# Nanobody mutations against a Bacillales quinone oxidoreductase-like protein

The target was a quinone oxidoreductase-like protein from Bacillales.

Target sequence: MAGLTAWQALFTHGQLAKGEKVLIHAGAGGVGMFAIQFAKQAGAHVITTASERNHELLVSLGADQIIDYRTTRFEDVLSDVDVVFDTMGGDVQNNSFKVLKKYTGRIVSIVSNFDEELVKEYGVTAKNIWLEPDGQQLQEIADLLEQKKVRSVLDAEGKIVYLENIPDTANAFDKYKNI

Starting nanobody, numbered sequentially along the chain: EVQLVESGGGLVQAGDSLRLSCTASGRTLSDYAVAWFRQAPGKEREFVSVIIDEMDATDYADSVRGRFSISADSAKNTVYLQMNSLKPEDTAVYYCAVGEMLGLEVLRKREFYSHWGQGTQVTVSS

Folding the sequences together gives this model.
């Protein structure tokens, strides 16, 4: 499910295209790691936020630039980003508007609604999403895995990491909204 | 397969401190959201604190903010909950839970966690 969530965020809703620049927050998370690989396979320039400990892994998955938020504010060093994939919400989400291309930029979030004033101010497309079943997308992901263009990340013992801790995005999003 | 083991619970007096530990096997906890929840008799399991060590992010329930502190030791694959100034109302079974890296606000909800420890009892006498 983490792979399908990343796929829908980047392509179905974010419309990421070859040559575009994408910022994937929390790239070392389960969804983030799939998003990095899918974005790289699509020919995008891949930027992510992560700690130094995960730097080498994320480069190996296709990240072109990794920003350690402990030492660098991403909004101070990035601009003209075509797509932001937000898994964090809050200030991370709000500061992401500062790096998006005005009017043509897209931000996709799986965690929270957007500040409507920021959406209006920057003129970007903002989408909150939930997972939708799609057999064609599942087949495309399976083909990439068979071709070894995308891989599941293994834990330190070489076992497959279980990545389904993220609930149904629509359900989680609805529950958050109704607090 | 992940297994979570809590330890450090016990019987203490009001005003005392305890430190709970959550140690994992099969996963590197620094790459996940790790939370403490607690359940008092007859009550729903409630959020206490969360850490996302990878993102250097923490959050606390209002009832424990300023008294409890969550931290991680990646070398030991362990998350700690330091509980100071304990009150009788802190009496509960404390559970460690693991979920994906998401924004801290959604991580207050127990449904975002898929793996749970068996719990450790904390009892605070007046």
């Amino acid at each position: 499910m983490a792979g399908l969530t990343a796929w829908q965020a980047l392509f179905t809703h974010g419309q990421l295209a070859k040559g575009e620049k994408v910022l994937i927050h929390a790239g070392a998370g389960g969804v983030g790691m799939f998003a990095i690989q899918f974005a790289k396979q699509a020919g995008a320039h891949v930027i992510t936020t992560a700690s130094e400990r995960n730097h080498e892994l994320l480069v190996s998955l296709g990240a072109d630039q990794i920003i350690d938020y402990r030492t660098t504010r991403f909004e101070d060093v990035l601009s003209d980003v075509d797509v932001v994939f937000d898994t964090m919400g809050g200030d991370v989400q709000n500061n992401s508007f500062k790096v998006l291309k005005k009017y043509t930029g897209r931000i996709v979030s799986i965690v929270s609604n957007f500040d409507e004033e920021l959406v209006k101010e920057y003129g970007v497309t903002a989408k909150n999403i939930w997972l939708e079943p799609d057999g064609q997308q599942l087949q495309e992901i399976a083909d990439l895995l068979e071709q070894k263009k995308v891989r599941s990340v293994l834990d330190a013992e070489g076992k497959i990491v279980y990545l389904e801790n993220i609930p149904d995005t629509a359900n989680a999003f609805d529950k958050y909204k109704n607090i | 397969e992940v297994q979570l083991v809590e330890s450090g619970g016990g019987l203490v007096q009001a005003g005392d401190s305890l430190r709970l530990s959550c140690t994992a096997s099969g996963r590197t906890l620094s790459d996940y959201a790790v939370a403490w929840f607690r359940q008092a008799p007859g009550k729903e399991r409630e959020f206490v604190s969360v850490i996302i060590d990878e993102m250097d992010a923490t959050d606390y329930a209002d009832s424990v903010r300023g008294r409890f502190s969550i931290s991680a030791d990646s070398a030991k694959n362990t998350v700690y909950l330091q509980m100071n100034s304990l009150k009788p109302e802190d009496t509960a079974v404390y559970y460690c839970a693991v979920g994906e890296m998401l924004g801290l606000e959604v991580l207050r909800k127990r449904e975002f966690y898929s793996h749970w420890g068996q719990g450790t009892q904390v009892t605070v006498s007046s």

All structures and outcomes below were predicted computationally, and none was checked by experiment.

## 1. E100D

Binder E100, in CDR3, hydrogen-bonded to the backbone of target G30. Shortening it to aspartate gave a better predicted binder, which became the parent.

D100 hydrogen-bonded to the backbone of both target G30 and V31 and rested against G30. The pose shifted: binder Y32 met target Y162, and binder E54 traded its packing on target A28 for packing and a hydrogen bond with Y69. The shorter side chain probably placed its carboxylate better against the backbone amides of this helix.

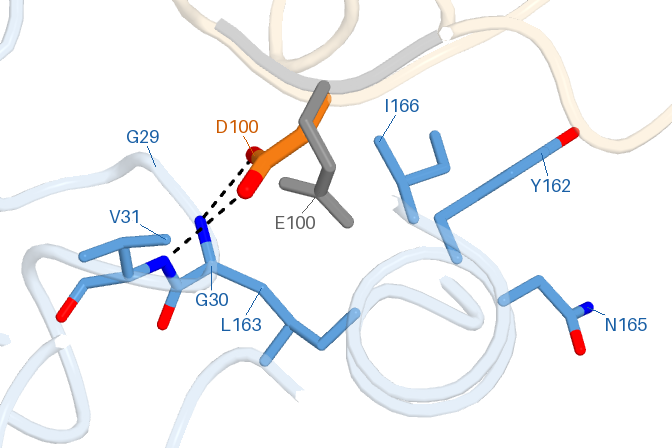
E100D, with the old side chain in gray, the new one in orange, and target residues including G29, G30, V31 and Y162 in blue. Dashes in these pictures mark polar contacts in a single prediction; the description keeps to bonds found in a majority of the models.

## 2. S30Y

In CDR1, binder S30 made a hydrogen bond from its backbone to target R53. The tyrosine mutant was predicted to bind more tightly and was carried forward.

Y30 lay against target R53 and hydrogen-bonded to target S51 and R70. As the nanobody moved, its D31 and E54 lost their salt bridges with R53, and its Y32 left target Y162. The reach of the ring and its hydroxyl apparently outweighed those losses.

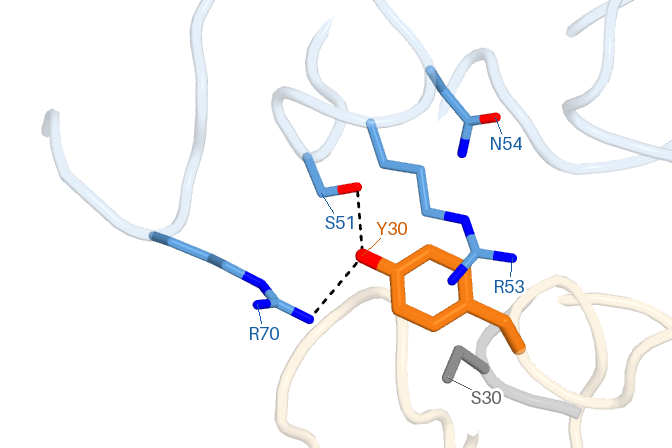
S30Y beside target S51, R53, N54 and R70.

## 3. V106L

Binder V106, a CDR3 residue packed against target V111, was enlarged to leucine. The mutation was predicted to be harmless but offered no gain, so the parent kept valine.

L106 touched the same target residue, suggesting that this hydrophobic contact had room for an extra carbon but little use for it.

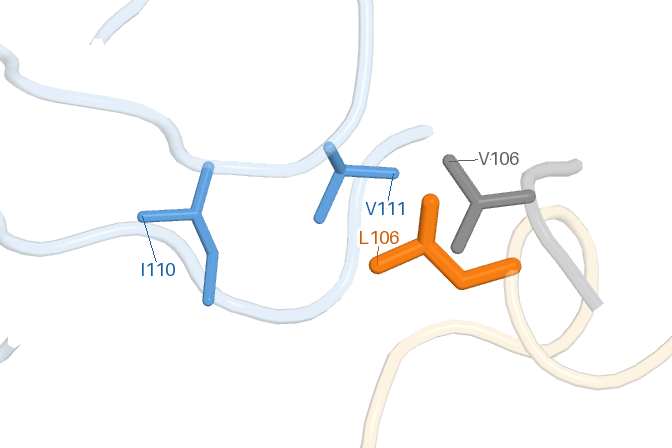
V106L with target I110 and V111.

## 4. L102M

Binder L102, in CDR3, only grazed target T87, M88 and I110. With methionine in its place, the mutant performed about as well as the parent in silico and was not kept.

M102 settled against target I110 in a shifted pose. The flexible chain may have fitted that surface more closely, but the added packing brought no evident advantage.

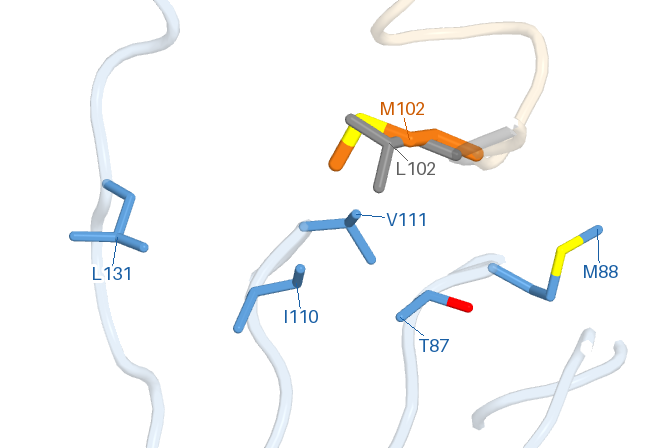
L102M among target T87, M88, I110, V111 and L131.

## 5. Y30F

This mutation removed the hydroxyl from binder Y30, which hydrogen-bonded to target S51 and R70 and leaned on R53. The mutant was a poorer predicted binder, and tyrosine stayed.

F30 made only a backbone hydrogen bond to target R53. The pose changed, and binder D31, D53 and E54 formed salt bridges with that arginine without making up the loss. Since the ring was still present, the hydroxyl probably mattered both for its own bonds and for holding the ring in place.

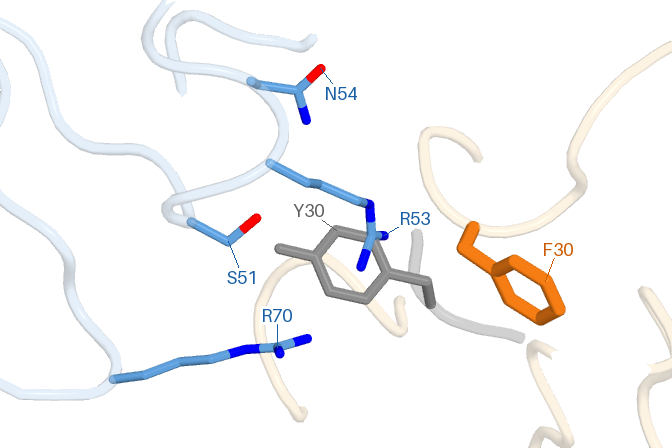
Y30F near target S51, R53, N54 and R70.

## 6. Y30G

Glycine removed the whole side chain of binder Y30, which contacted target S51, R53 and R70. This mutant underperformed in silico and was set aside.

The contacts resembled those of the phenylalanine mutant: the pose shifted, binder G30 bonded to target R53 through its backbone, and binder D31, D53 and E54 paired with R53. Again, the salt bridges seemed a poor substitute for the tyrosine's interactions.

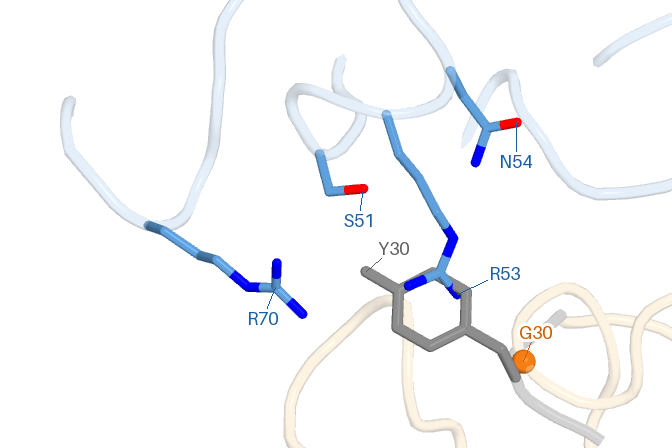
Y30G with target S51, R53, N54 and R70.

## 7. D31G

Binder D31, in CDR1, hydrogen-bonded to target N54. Replacing it with glycine was predicted to be harmful, and the parent was unchanged.

Binder G31 merely brushed target A28 and G29. In the altered pose, binder D56 gained a salt bridge with target R70, but binder Y30 lost its hydrogen bond to R70 and binder E54 stopped packing against target Y69. A polar side chain at position 31 likely helped keep these neighboring contacts aligned.

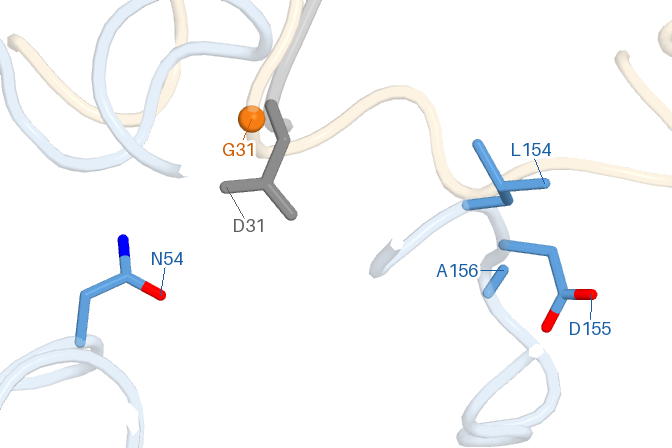
D31G alongside target N54, L154, D155 and A156.

## 8. D100H

Histidine replaced binder D100, the CDR3 residue hydrogen-bonded to the backbone of target G30 and V31. The mutant was predicted to bind more weakly and was dropped.

H100 lost those bonds and scarcely reached target G30. The pose moved, and binder M101 came away from target A28. A bulky, mostly neutral ring was presumably a poor match for backbone amides that suited a compact carboxylate.

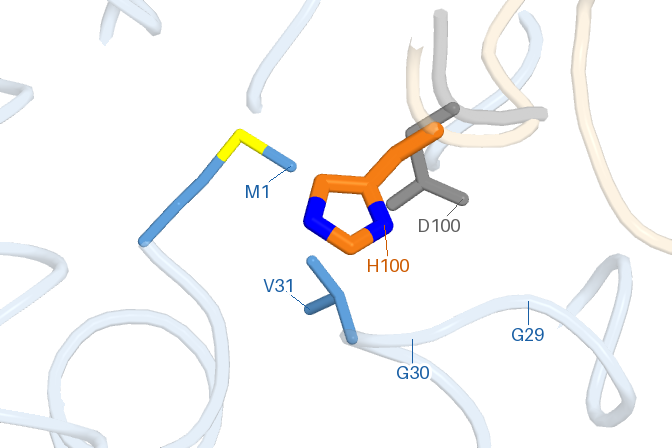
D100H next to target M1, G29, G30 and V31.

## 9. F112I

Binder F112, late in CDR3, had no persistent contact with the target. The isoleucine mutant was about level with the parent by the score and was not adopted.

I112 made only glancing contact with target L131. The position probably lay too far toward the edge of the interface for this hydrophobic swap to matter.

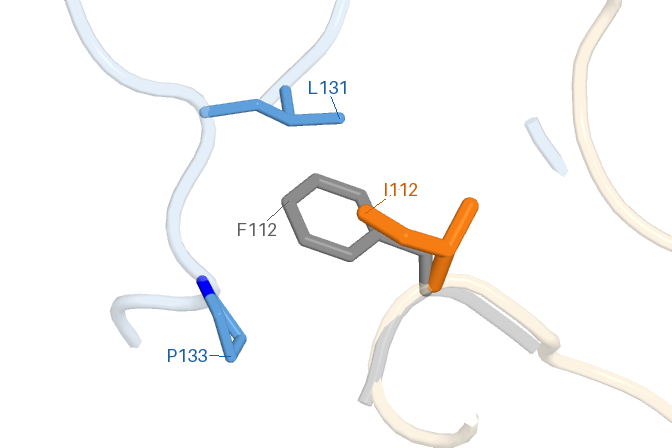
F112I with target L131 and P133.

## 10. E54K

Binder E54, in CDR2, hydrogen-bonded to target S51, N54 and Y69 and to the backbone of S51. It also packed against S51 and Y69, while its own backbone bonded to target R70. Reversing the charge with lysine produced a far poorer predicted binder, which was discarded.

The mutant could not be placed reliably on the target, so its contacts were unknown. Lysine is longer and its amine donates hydrogen bonds where a carboxylate accepts them, so it probably could not sustain this polar network.

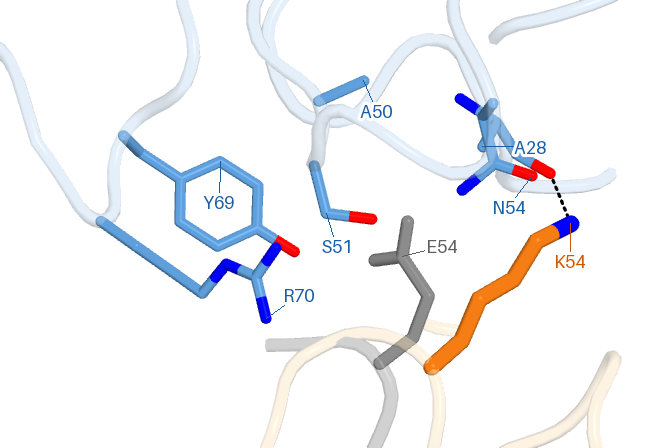
E54K and target A28, A50, S51, N54, Y69 and R70.

## 11. D53Y

In CDR2, binder D53 used its backbone to hydrogen-bond to target R70. The tyrosine mutant was inferior by the score, so aspartate remained.

Y53 preserved the backbone bond, but the pose shifted. Binder Y30 lost its hydrogen bond to target S51, and binder D31 regained a salt bridge with target R53. The cost may therefore have been indirect, with the large ring disturbing how CDR1 sat.

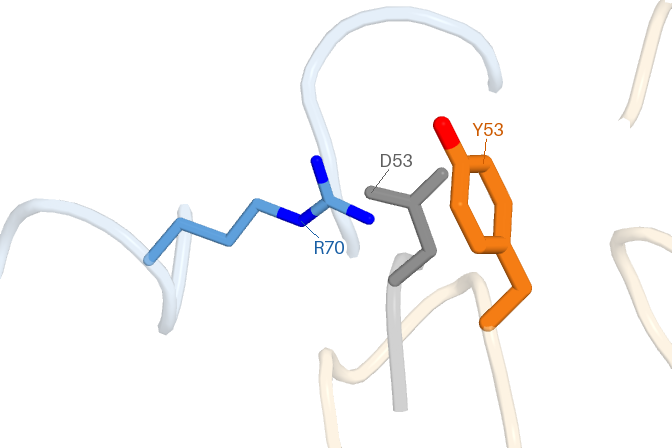
D53Y beside target R70.

## 12. Y30L

Leucine was substituted for binder Y30, which packed against target R53 and hydrogen-bonded to S51 and R70. Weaker binding was predicted, and the parent retained tyrosine.

L30 still lay against target R53 and bonded to it through the backbone, but the bonds to S51 and R70 were gone. In the new pose, binder D31 and D53 formed salt bridges with R53, and binder E54 touched target A28. Together with the other substitutions here, this suggested that packing alone could not replace a hydroxyl held at tyrosine's reach.

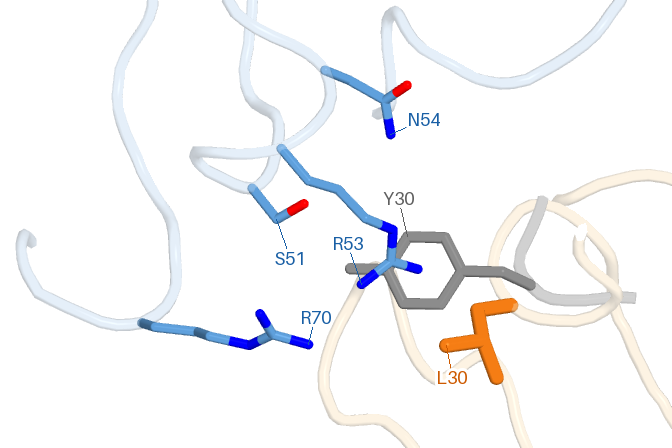
Y30L among target S51, R53, N54 and R70.

## 13. D31N

Binder D31, hydrogen-bonded to target N54, was changed to its neutral amide counterpart. The mutant outperformed the parent in silico and took its place.

With a shift in pose, N31 kept the bond to target N54 and added one to the backbone of target A28. Unlike aspartate or glycine, asparagine has a side chain that can donate a hydrogen bond to a backbone carbonyl, which plausibly explained the gain.

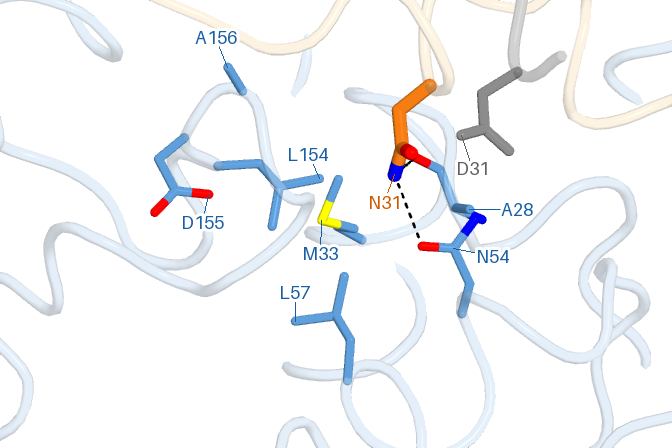
D31N with nearby target residues including A28, M33, N54 and D155.

## 14. M55V

Binder M55, in CDR2, packed against target Y69 and M88. Valine at this position was predicted to be harmful and was not carried forward.

V55 still touched both residues, but the pose moved and binder N31 lost its bond to the backbone of target A28. The short, branched side chain may have reached this hydrophobic patch only by drawing the nanobody into a less favorable position.

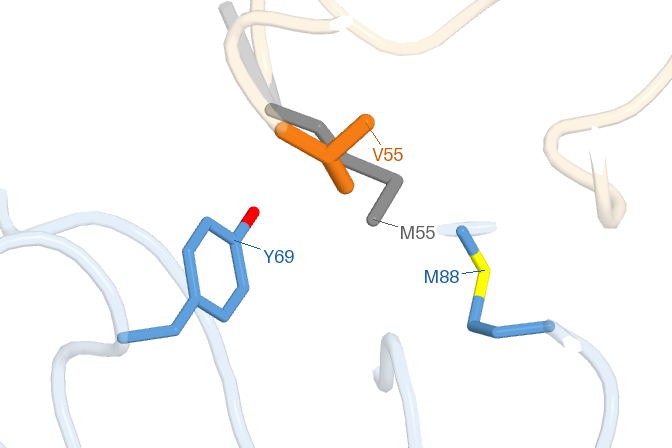
M55V next to target Y69 and M88.

## 15. Y32A

Binder Y32, in CDR1, made no lasting target contact in the parent. Trimming it to alanine left predicted binding about the same, and the parent stood.

A32 likewise had no stable partner, although the pose shifted. The ring appeared to contribute little to this interface, despite lying right beside binder Y30 and N31.

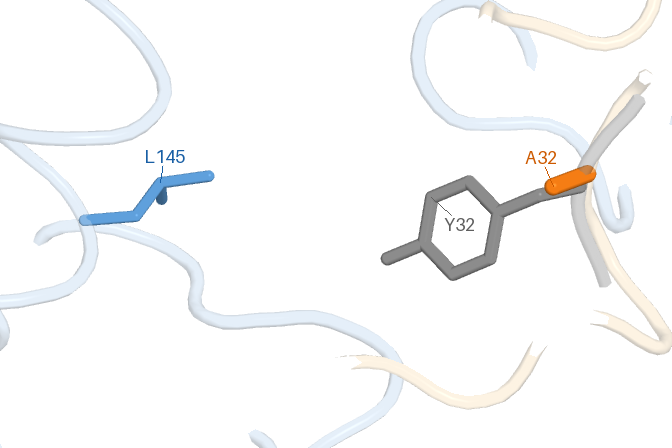
Y32A shown with target L145.

## 16. A57L

Binder A57, a CDR2 residue with no consistent target contact, was enlarged to leucine. The mutant was neither superior nor inferior by the score, so alanine was kept.

The pose shifted, and L57 just skimmed target M88. The added hydrophobic surface was probably not buried enough to help.

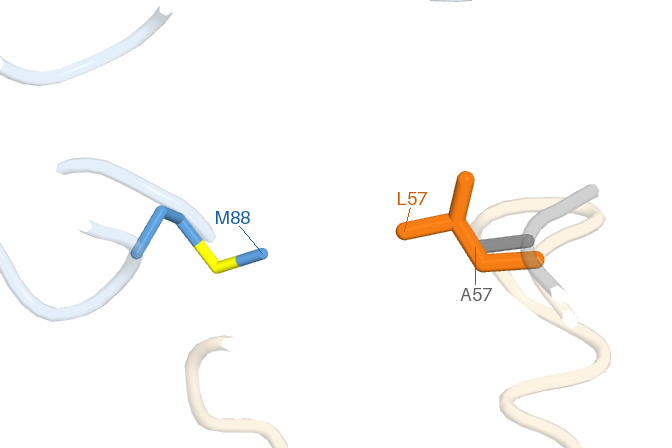
A57L near target M88.

## The final design and what the target favored

The best design carried E100D, S30Y and D31N. It was a far better predicted binder than the starting nanobody, and its interface was modelled with confidence.

Final sequence: EVQLVESGGGLVQAGDSLRLSCTASGRTLYNYAVAWFRQAPGKEREFVSVIIDEMDATDYADSVRGRFSISADSAKNTVYLQMNSLKPEDTAVYYCAVGDMLGLEVLRKREFYSHWGQGTQVTVSS

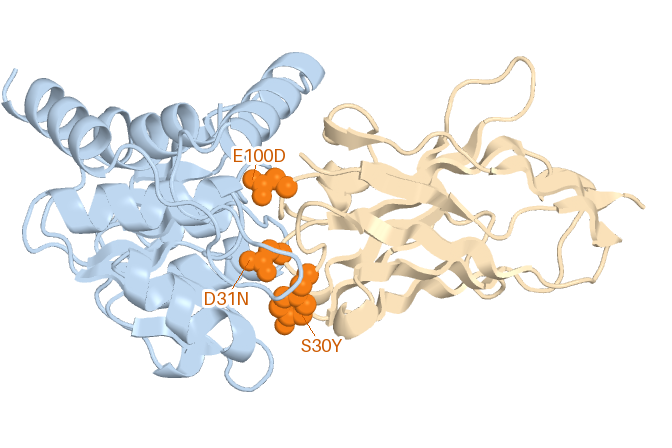
The final complex, with the target in pale blue, the binder in pale orange, and the side chains changed by S30Y, D31N and E100D as orange spheres.

The predictions favored side chains with the length and chemistry to make specific hydrogen bonds. In CDR1, this meant tyrosine at 30, linking target S51 and R70 while lying against R53, and asparagine at 31, bonding to target N54 and the A28 backbone. In CDR2, it meant glutamate at 54, engaging target S51, N54 and Y69. In CDR3, it meant aspartate at 100, facing the backbone of target G30 and V31.

Hydrophobic contacts accompanied these polar ones. Methionine was preferred to valine at binder position 55, against target Y69 and M88. Binder M101 covered target A26, A28 and G29, while binder L102 and V106 met target V111. Backbone bonds joined binder T28 to target D155 and binder G103 to target T87, and binder D56 formed a salt bridge with target R70. Binder positions 28, 56, 101 and 103 were never mutated, so their preferences remained untested.

The predictions argued most strongly against lysine at binder position 54. They also disfavored losing the tyrosine hydroxyl at 30, and placing glycine at 31, tyrosine at 53 or histidine at 100. Hydrophobic swaps at 57, 102, 106 and 112 made little difference, as did removing the ring at 32. Extra salt bridges to target R53 or R70 never compensated for lost hydrogen bonds, so the predictions favored keeping that network intact over adding charge pairs.